User: The target is microcystin degradation protein MlrC, from Alphaproteobacteria.

Target sequence: MNVRLWYPHLDVYDTVRRMLALIVAWSERDMTPERLYVSDFYLASPALLHKTRMDSETRKDFQALSVMRPEKGFLSYPSSQMLFAKMEPVQKEALRTIVGKGFVAIEPLRQGRIEGGDKLPEIADTVFVTQAERRVVEFLVESFARIGADAPGELRLSTGLRRPGT

Starting minibinder: MAEDLFEKSVEYKKNYFLKAYKELKEFRKKHPGSKSGKEAEEELEELKKELKFFSAFSGFDIEDFLKE

Predicted structure:
Amino acid sequence: MNVRLWYPHLDVYDTVRRMLALIVAWSERDMTPERLYVSDFYLASPALLHKTRMDSETRKDFQALSVMRPEKGFLSYPSSQMLFAKMEPVQKEALRTIVGKGFVAIEPLRQGRIEGGDKLPEIADTVFVTQAERRVVEFLVESFARIGADAPGELRLSTGLRRPGT
Amino acid sequence: MAEDLFEKSVEYKKNYFLKAYKELKEFRKKHPGSKSGKEAEEELEELKKELKFFSAFSGFDIEDFLKE
Repeated sequence: MNVRLWYPHLDVYDTVRRMLALIVAWSERDMTPERLYVSDFYLASPALLHKTRMDSETRKDFQALSVMRPEKGFLSYPSSQMLFAKMEPVQKEALRTIVGKGFVAIEPLRQGRIEGGDKLPEIADTVFVTQAERRVVEFLVESFARIGADAPGELRLSTGLRRPGT
Repeated sequence: MAEDLFEKSVEYKKNYFLKAYKELKEFRKKHPGSKSGKEAEEELEELKKELKFFSAFSGFDIEDFLKE
């Protein structure tokens, strides 16, 4: 396993950066912590979207991004679920940091909703993504966000990504 | 303990960004007017944008490194 390829996935700053980009770009649809964690995972590893079940419209939107497939370099990728599980401590720390800085409101979060906090406007215009990341963010918050919007559990079925309950 | 992980990440990224900024500026000076030099200028502009976010997010003052 090549640990250096996964370092940005396990870095708290990079995770905060990615999560804020998703939160700032998120439309009026309900965002949950599960949606944020899954979207962050794919923003860090967009090639793994090739392994996700999508309807034909969403697949077309993804294909327009021209993201490389994971097998192109003859390197073995870890399973999506293995990497996603490994990211859990870092993603939880990143969200705690975002809440602690006032960028996400704590009361909606207690009810399972991600909503911008009082300080989000202070940083929203400076949130950084690369050009490649911006296109992936747009896909994740629009086309990809339709997966599971009306059907509980569809996101888990489409991605195979789960976090154990309590 | 959770603060330690965040603080270590921020310190590591600070050192990484400062090193990258210095190296890109040096490369640009060695290759003025070339295609590679223009690419380094574009990378510097991207890095400046990330440094502005990093400064706003982390609270570290990095303006001395942006002078030049």

Reply: Every structure and binding outcome here comes from computation, with nothing measured.

User: The binder's Lys49 rests on target Phe128. Its Glu50 hydrogen-bonds to target Tyr13 and pairs with Arg17, while its Phe57 sits among target Tyr13, Val16, Thr97, Lys101 and Phe103. If I introduce K49Q, E50R and F57Y, does predicted binding go down?

Reply: Yes, it drops sharply, and no reliable pose emerges. Arginine may repel target Arg17, but the mutations can't be judged separately here. The starting design remains the running best.

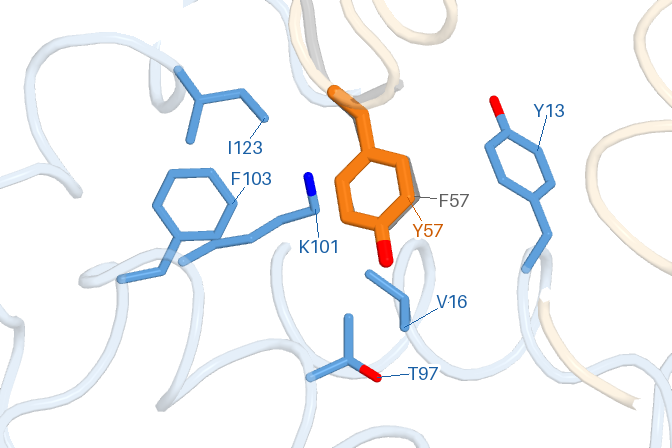
F57Y near target Tyr13, Val16, Thr97 and Lys101, with the old side chain gray, the new one orange and target residues blue. Only one of the repeated predictions is pictured each time, with dashes for its possible hydrogen bonds; the text goes by what most predictions agree on, which may be fewer bonds.

User: Binder Glu3, in a loop, grazes target Glu93. Is E3A bad news?

Reply: It's neutral news for predicted binding. Alanine makes no lasting contact, and binder Phe57 slips off target Thr97. The glutamate probably contributes little.

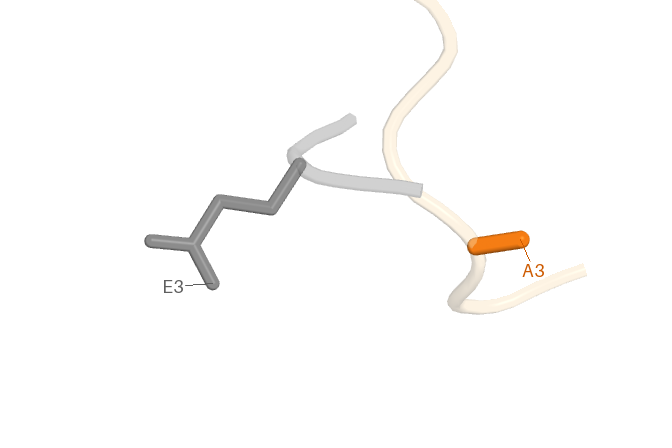
E3A, with the old binder laid onto the new pose and no target residue close enough to draw.

User: Binder Ala2 also brushes target Glu93. Which way does A2L shift affinity?

Reply: Neither way; predicted affinity is about unchanged. Leucine lies against target Glu93, but a charged partner likely offers it little.

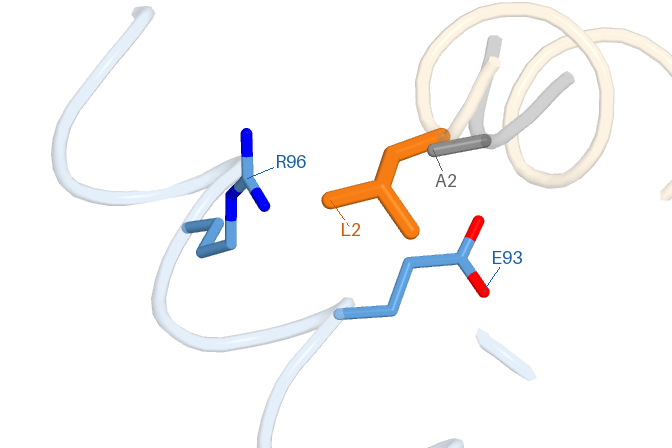
A2L beside target Glu93 and Arg96.

User: If I combine A2K, Y12R and K49E, replacing residues that touch target Glu93, Tyr7 and Phe128 respectively, does binding fall?

Reply: No, it's predicted to hold steady. Binder Arg12 forms a salt bridge with target Asp11, Lys2 meets the like-charged target Arg96, and Glu49 stays on target Phe128. Gains and losses may cancel. The starting design stays.

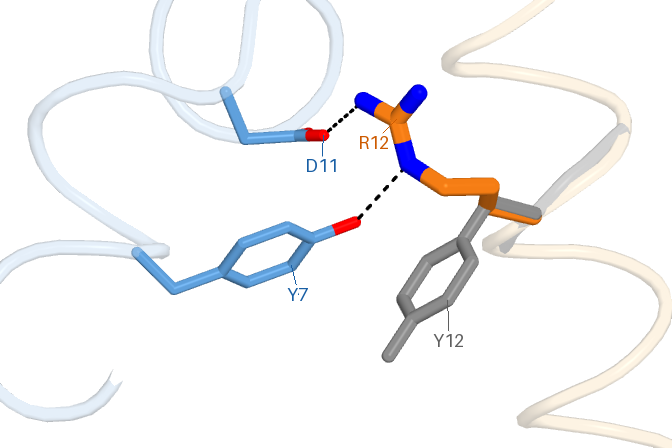
Y12R near target Tyr7 and Asp11.

User: Binder Asp4 has no stable contact, Phe6 leans on target Thr97 and Lys101, and Lys49 on target Phe128. Are D4S, F6L and K49F bad news together?

Reply: No, good news: predicted binding rises, making this the running best. Binder Ser4 skims target Glu93, Leu6 settles against target Val12 and Thr97, and Phe49 keeps the contact with target Phe128. Leucine may fit the target helices better, though this design alone can't assign credit.

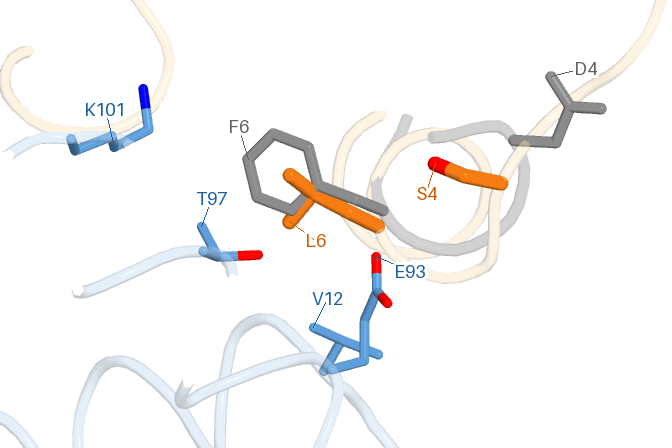
F6L and D4S with target Val12, Glu93, Thr97 and Lys101.

User: Binder Leu5 grazes target Val12 and Glu93, Ala56 rests on target Ile123, and Ile62 has no regular partner. Predict the direction for L5K, A56S and I62F.

Reply: Steeply downward in predicted affinity. Binder Lys5 lies against target Glu93, Ser56 stays on target Ile123, and Phe62 finds no partner. Binder Glu50 also loses its salt bridge to target Arg17, which may contribute, but no single mutation can be blamed.

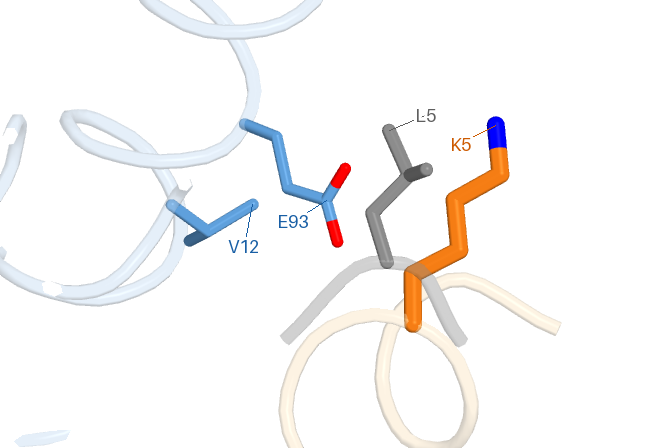
L5K beside target Val12 and Glu93.

User: Binder Leu6 sits on target Val12 and Thr97. If I introduce L6F alone, does binding go down?

Reply: Yes, the predicted drop is large. The ring keeps those partners and reaches target Lys101, while binder Phe57 shifts from target Thr97 toward Phe103 and Ile123. The extra bulk may crowd this patch, which points to Leu6 as a source of the earlier gain.

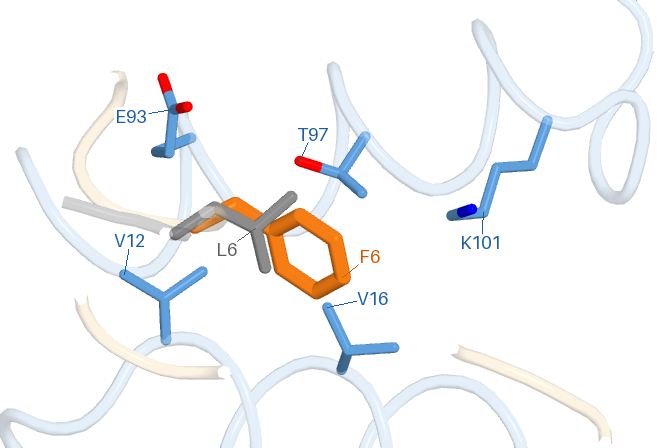
L6F among target Val12, Val16, Thr97 and Lys101.

User: Binder Glu50 bonds with target Tyr13 and Arg17 and touches Phe128, but lies near the like-charged Asp14. Is E50M bad news?

Reply: Yes, predicted binding suffers badly. Methionine keeps only the contact with target Phe128. The lost hydrogen bond and salt bridge probably far outweigh any relief from repulsion.

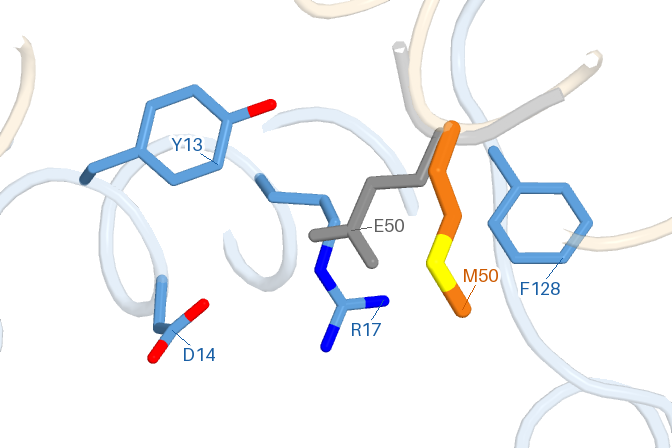
E50M with target Tyr13, Asp14, Arg17 and Phe128.

User: Which way does A56S move affinity by itself, given that binder Ala56 rests on target Ile123?

Reply: Downward, as modelled. Serine leaves target Ile123 and only skims Thr126. A polar hydroxyl likely suits this hydrophobic spot less than a plain methyl.

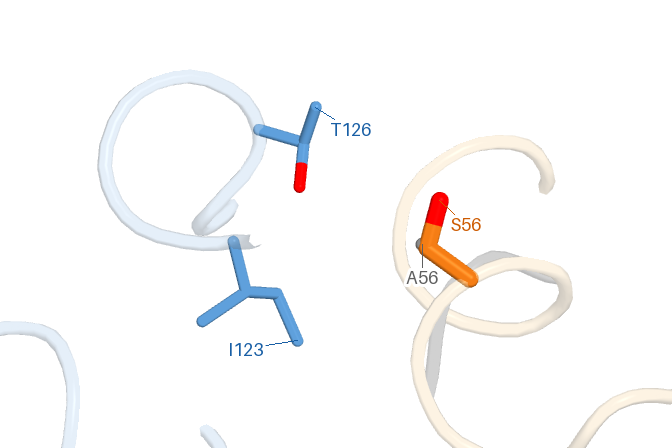
A56S near target Ile123 and Thr126.

User: Binder Ser4 lightly touches target Glu93. Does S4I lower binding?

Reply: Yes, predicted binding falls. Isoleucine holds no contact, and binder Ser9 stops resting on target Val12. A branched hydrophobic residue may unsettle the start of the first helix, though the contacts say little.

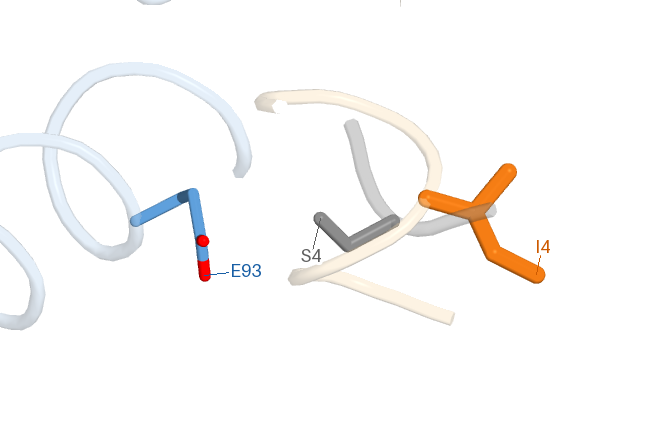
S4I near target Glu93.

User: Binder Ser9 tucks against target Val12 and hydrogen-bonds to Asp11 and the Tyr13 backbone. Is S9Y bad news?

Reply: Yes, predicted binding suffers heavily, with no dependable pose. Tyrosine is probably too large for a place so close to the target's backbone.

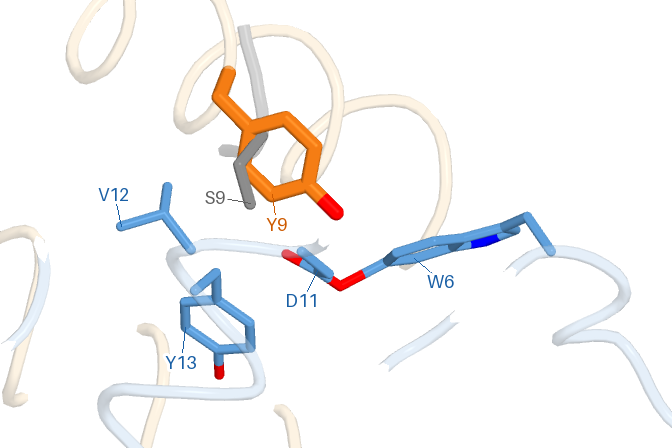
S9Y with target Trp6, Asp11, Val12 and Tyr13.

User: Binder Leu6 contacts target Val12 and Thr97, while Lys48 and Phe60 have no consistent partners. Predict the direction for L6F, K48I and F60Y.

Reply: Far downward in predicted affinity, and the placement is uncertain. L6F is costly alone and could account for this, so we learn little about the others.

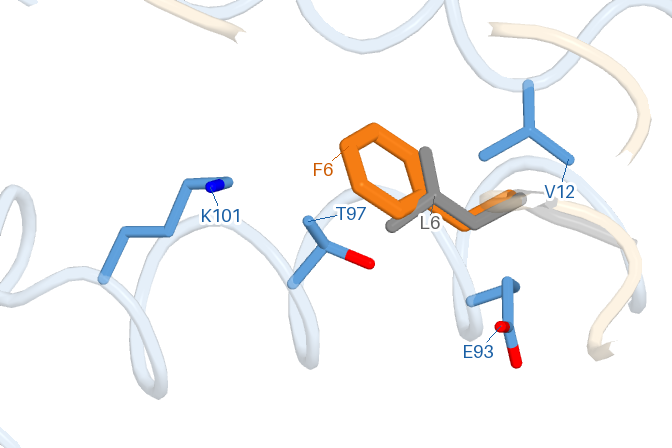
L6F near target Val12, Glu93, Thr97 and Lys101.

User: Suppose L6F comes with F17L and F49A instead. Binder Phe17 lies on target Tyr13, and Phe49 on target Phe128. Does binding go down?

Reply: Yes, it's predicted to drop. Binder Phe6 touches target Val12 and Thr97, Ala49 still reaches target Phe128, and Leu17 loses its contact. Binder Glu50 also lets go of target Tyr13 and Arg17. The decline is milder than with L6F alone, for reasons the contacts don't reveal.

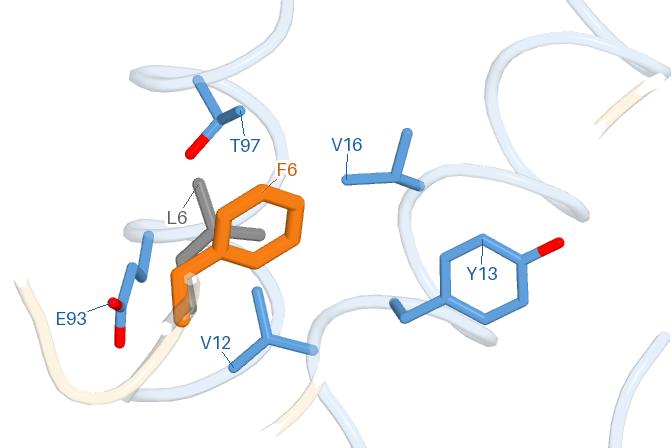
L6F with target Val12, Tyr13, Val16 and Thr97.

User: Binder Phe57 nestles among target Tyr13, Val16, Thr97 and Lys101, with its backbone hydrogen-bonded to that lysine. Is F57Y alone bad news?

Reply: Yes, predicted binding falls a long way, leaving no trustworthy pose. The pocket seems unable to accommodate the added hydroxyl, which could also explain the first design's result.

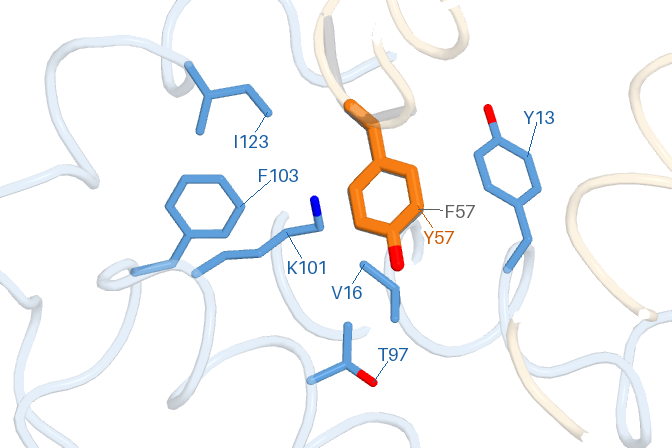
F57Y among target Tyr13, Val16, Lys101 and Phe103.

User: Which direction for L6E, F17L and F57L? Binder Leu6 covers target Val12 and Thr97, Phe17 touches target Tyr13, and Phe57 occupies that pocket.

Reply: Sharply downward in the prediction, with no settled pose. A charge against target Val12 and the loss of aromatic rings around target Tyr13 are plausible causes that can't be separated here.

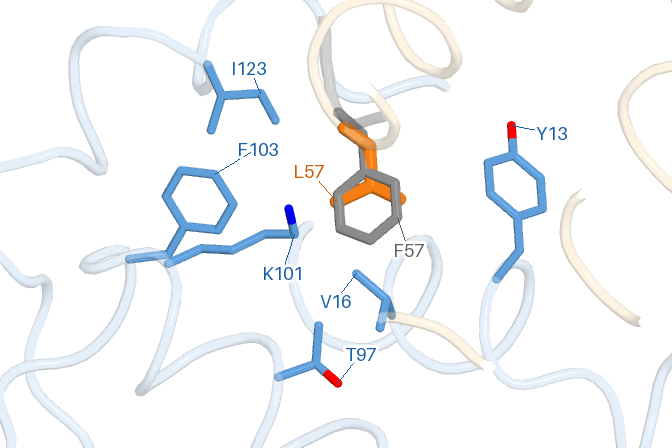
F57L near target Tyr13, Val16, Thr97 and Phe103.

User: Binder Phe49 leans on target Phe128. If I restore the lysine with F49K, does binding go down?

Reply: No, predicted binding goes up, and this becomes the running best, retaining D4S and F6L. Lysine also lies against target Phe128, so the contacts don't explain the gain. Perhaps its long chain covers the ring while its charged tip stays in water. The earlier improvement likely came despite K49F.

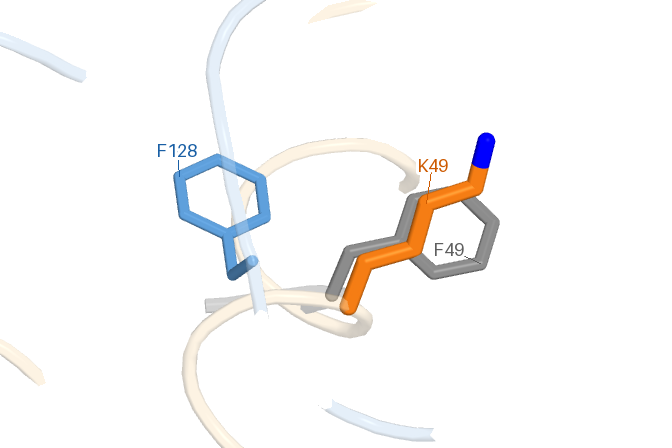
F49K beside target Phe128.

User: Binder Tyr16 has no firm contact, Glu50 bonds with target Tyr13 and Arg17, and Phe57 fills its pocket by target Val16. Are Y16F, E50V and F57W bad news?

Reply: Yes, predicted binding suffers greatly, and the complex can't be placed reliably. Valine cannot make glutamate's polar bonds, and tryptophan may overfill the pocket, though neither is isolated.

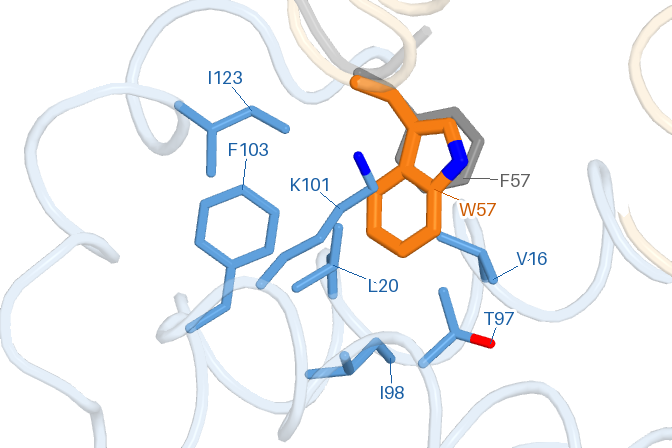
F57W among target Val16, Leu20, Ile98, Lys101 and Phe103.

User: Binder Lys13 rests on target Tyr13 and forms a salt bridge with target Asp14. Predict the direction for K13N.

Reply: Upward; predicted affinity rises, giving a new running best. Asparagine gives up the salt bridge, stays on target Tyr13 and hydrogen-bonds to target Arg4 and Asp11. Binder Tyr12 now lies against target Arg4 and Leu5, bonding to the arginine's backbone. A short, neutral amide probably lets the target's N-terminal loop approach where lysine would repel Arg4.

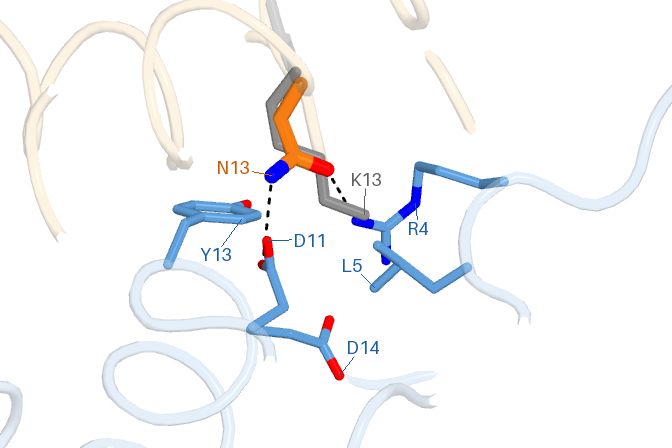
K13N with target Arg4, Asp11, Tyr13 and Asp14.

User: Binder Tyr12 holds target Arg4 and Leu5, Glu43 brushes target Met1, and Ala56 sits on target Ile123. Do Y12R, E43A and A56S together lower binding?

Reply: Yes, predicted binding drops, so the running best stands. Binder Arg12 pairs with target Asp11 and touches Trp6, Ala43 loses contact, and Ser56 remains on target Ile123. Binder Asn13 and Phe17 release target Arg4, and binder Tyr16 releases target Asn2. Loosening that loop may matter, but A56S is also unfavorable alone.

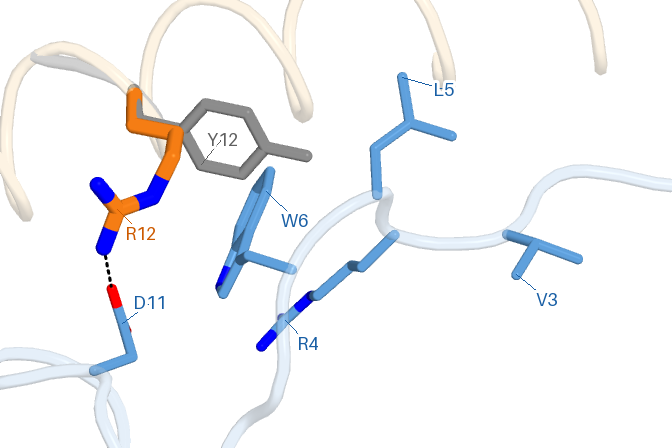
Y12R near target Arg4, Leu5, Trp6 and Asp11.

User: Which design is best overall?

Reply: The one carrying D4S, F6L and K13N, with Lys49 restored. It has a confidently modelled interface and is predicted to bind far better than the start.

Its sequence is: MAESLLEKSVEYNKNYFLKAYKELKEFRKKHPGSKSGKEAEEELEELKKELKFFSAFSGFDIEDFLKE

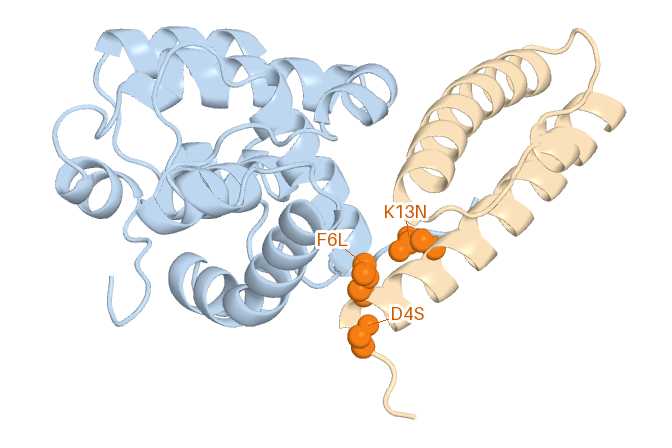
The final complex, with the target pale blue, the binder pale orange and side chains that differ from the start as orange spheres.

User: So what does this target want from a binder?

Reply: The predictions favor an aromatic core around target Tyr13, formed by binder Phe17, Phe53, Phe54 and Phe57. Phe53 also spans target Leu20, Ile123 and Phe128, though neither it nor Phe54 is varied here. Every design replacing Phe57 fares much worse, including the lone change to tyrosine.

Around that core, they favor close fits: binder Leu6 on target Val12 and Thr97, little Ser9 by target Asp11, and nonpolar Ala56 on target Ile123. Binder Glu50 supplies a negative charge for target Arg4 and Arg17 and a hydrogen bond to target Tyr13. Binder Asn13, flanked by Tyr12 and Tyr16, engages the target's N-terminal loop.

They disfavor aromatic bulk at binder positions 6 and 9, a hydroxyl at 56 or 57, and a hydrophobic replacement at 50. Serine beats isoleucine at binder position 4 and lysine beats phenylalanine at 49, while the changes tried at 2 and 3 make little difference.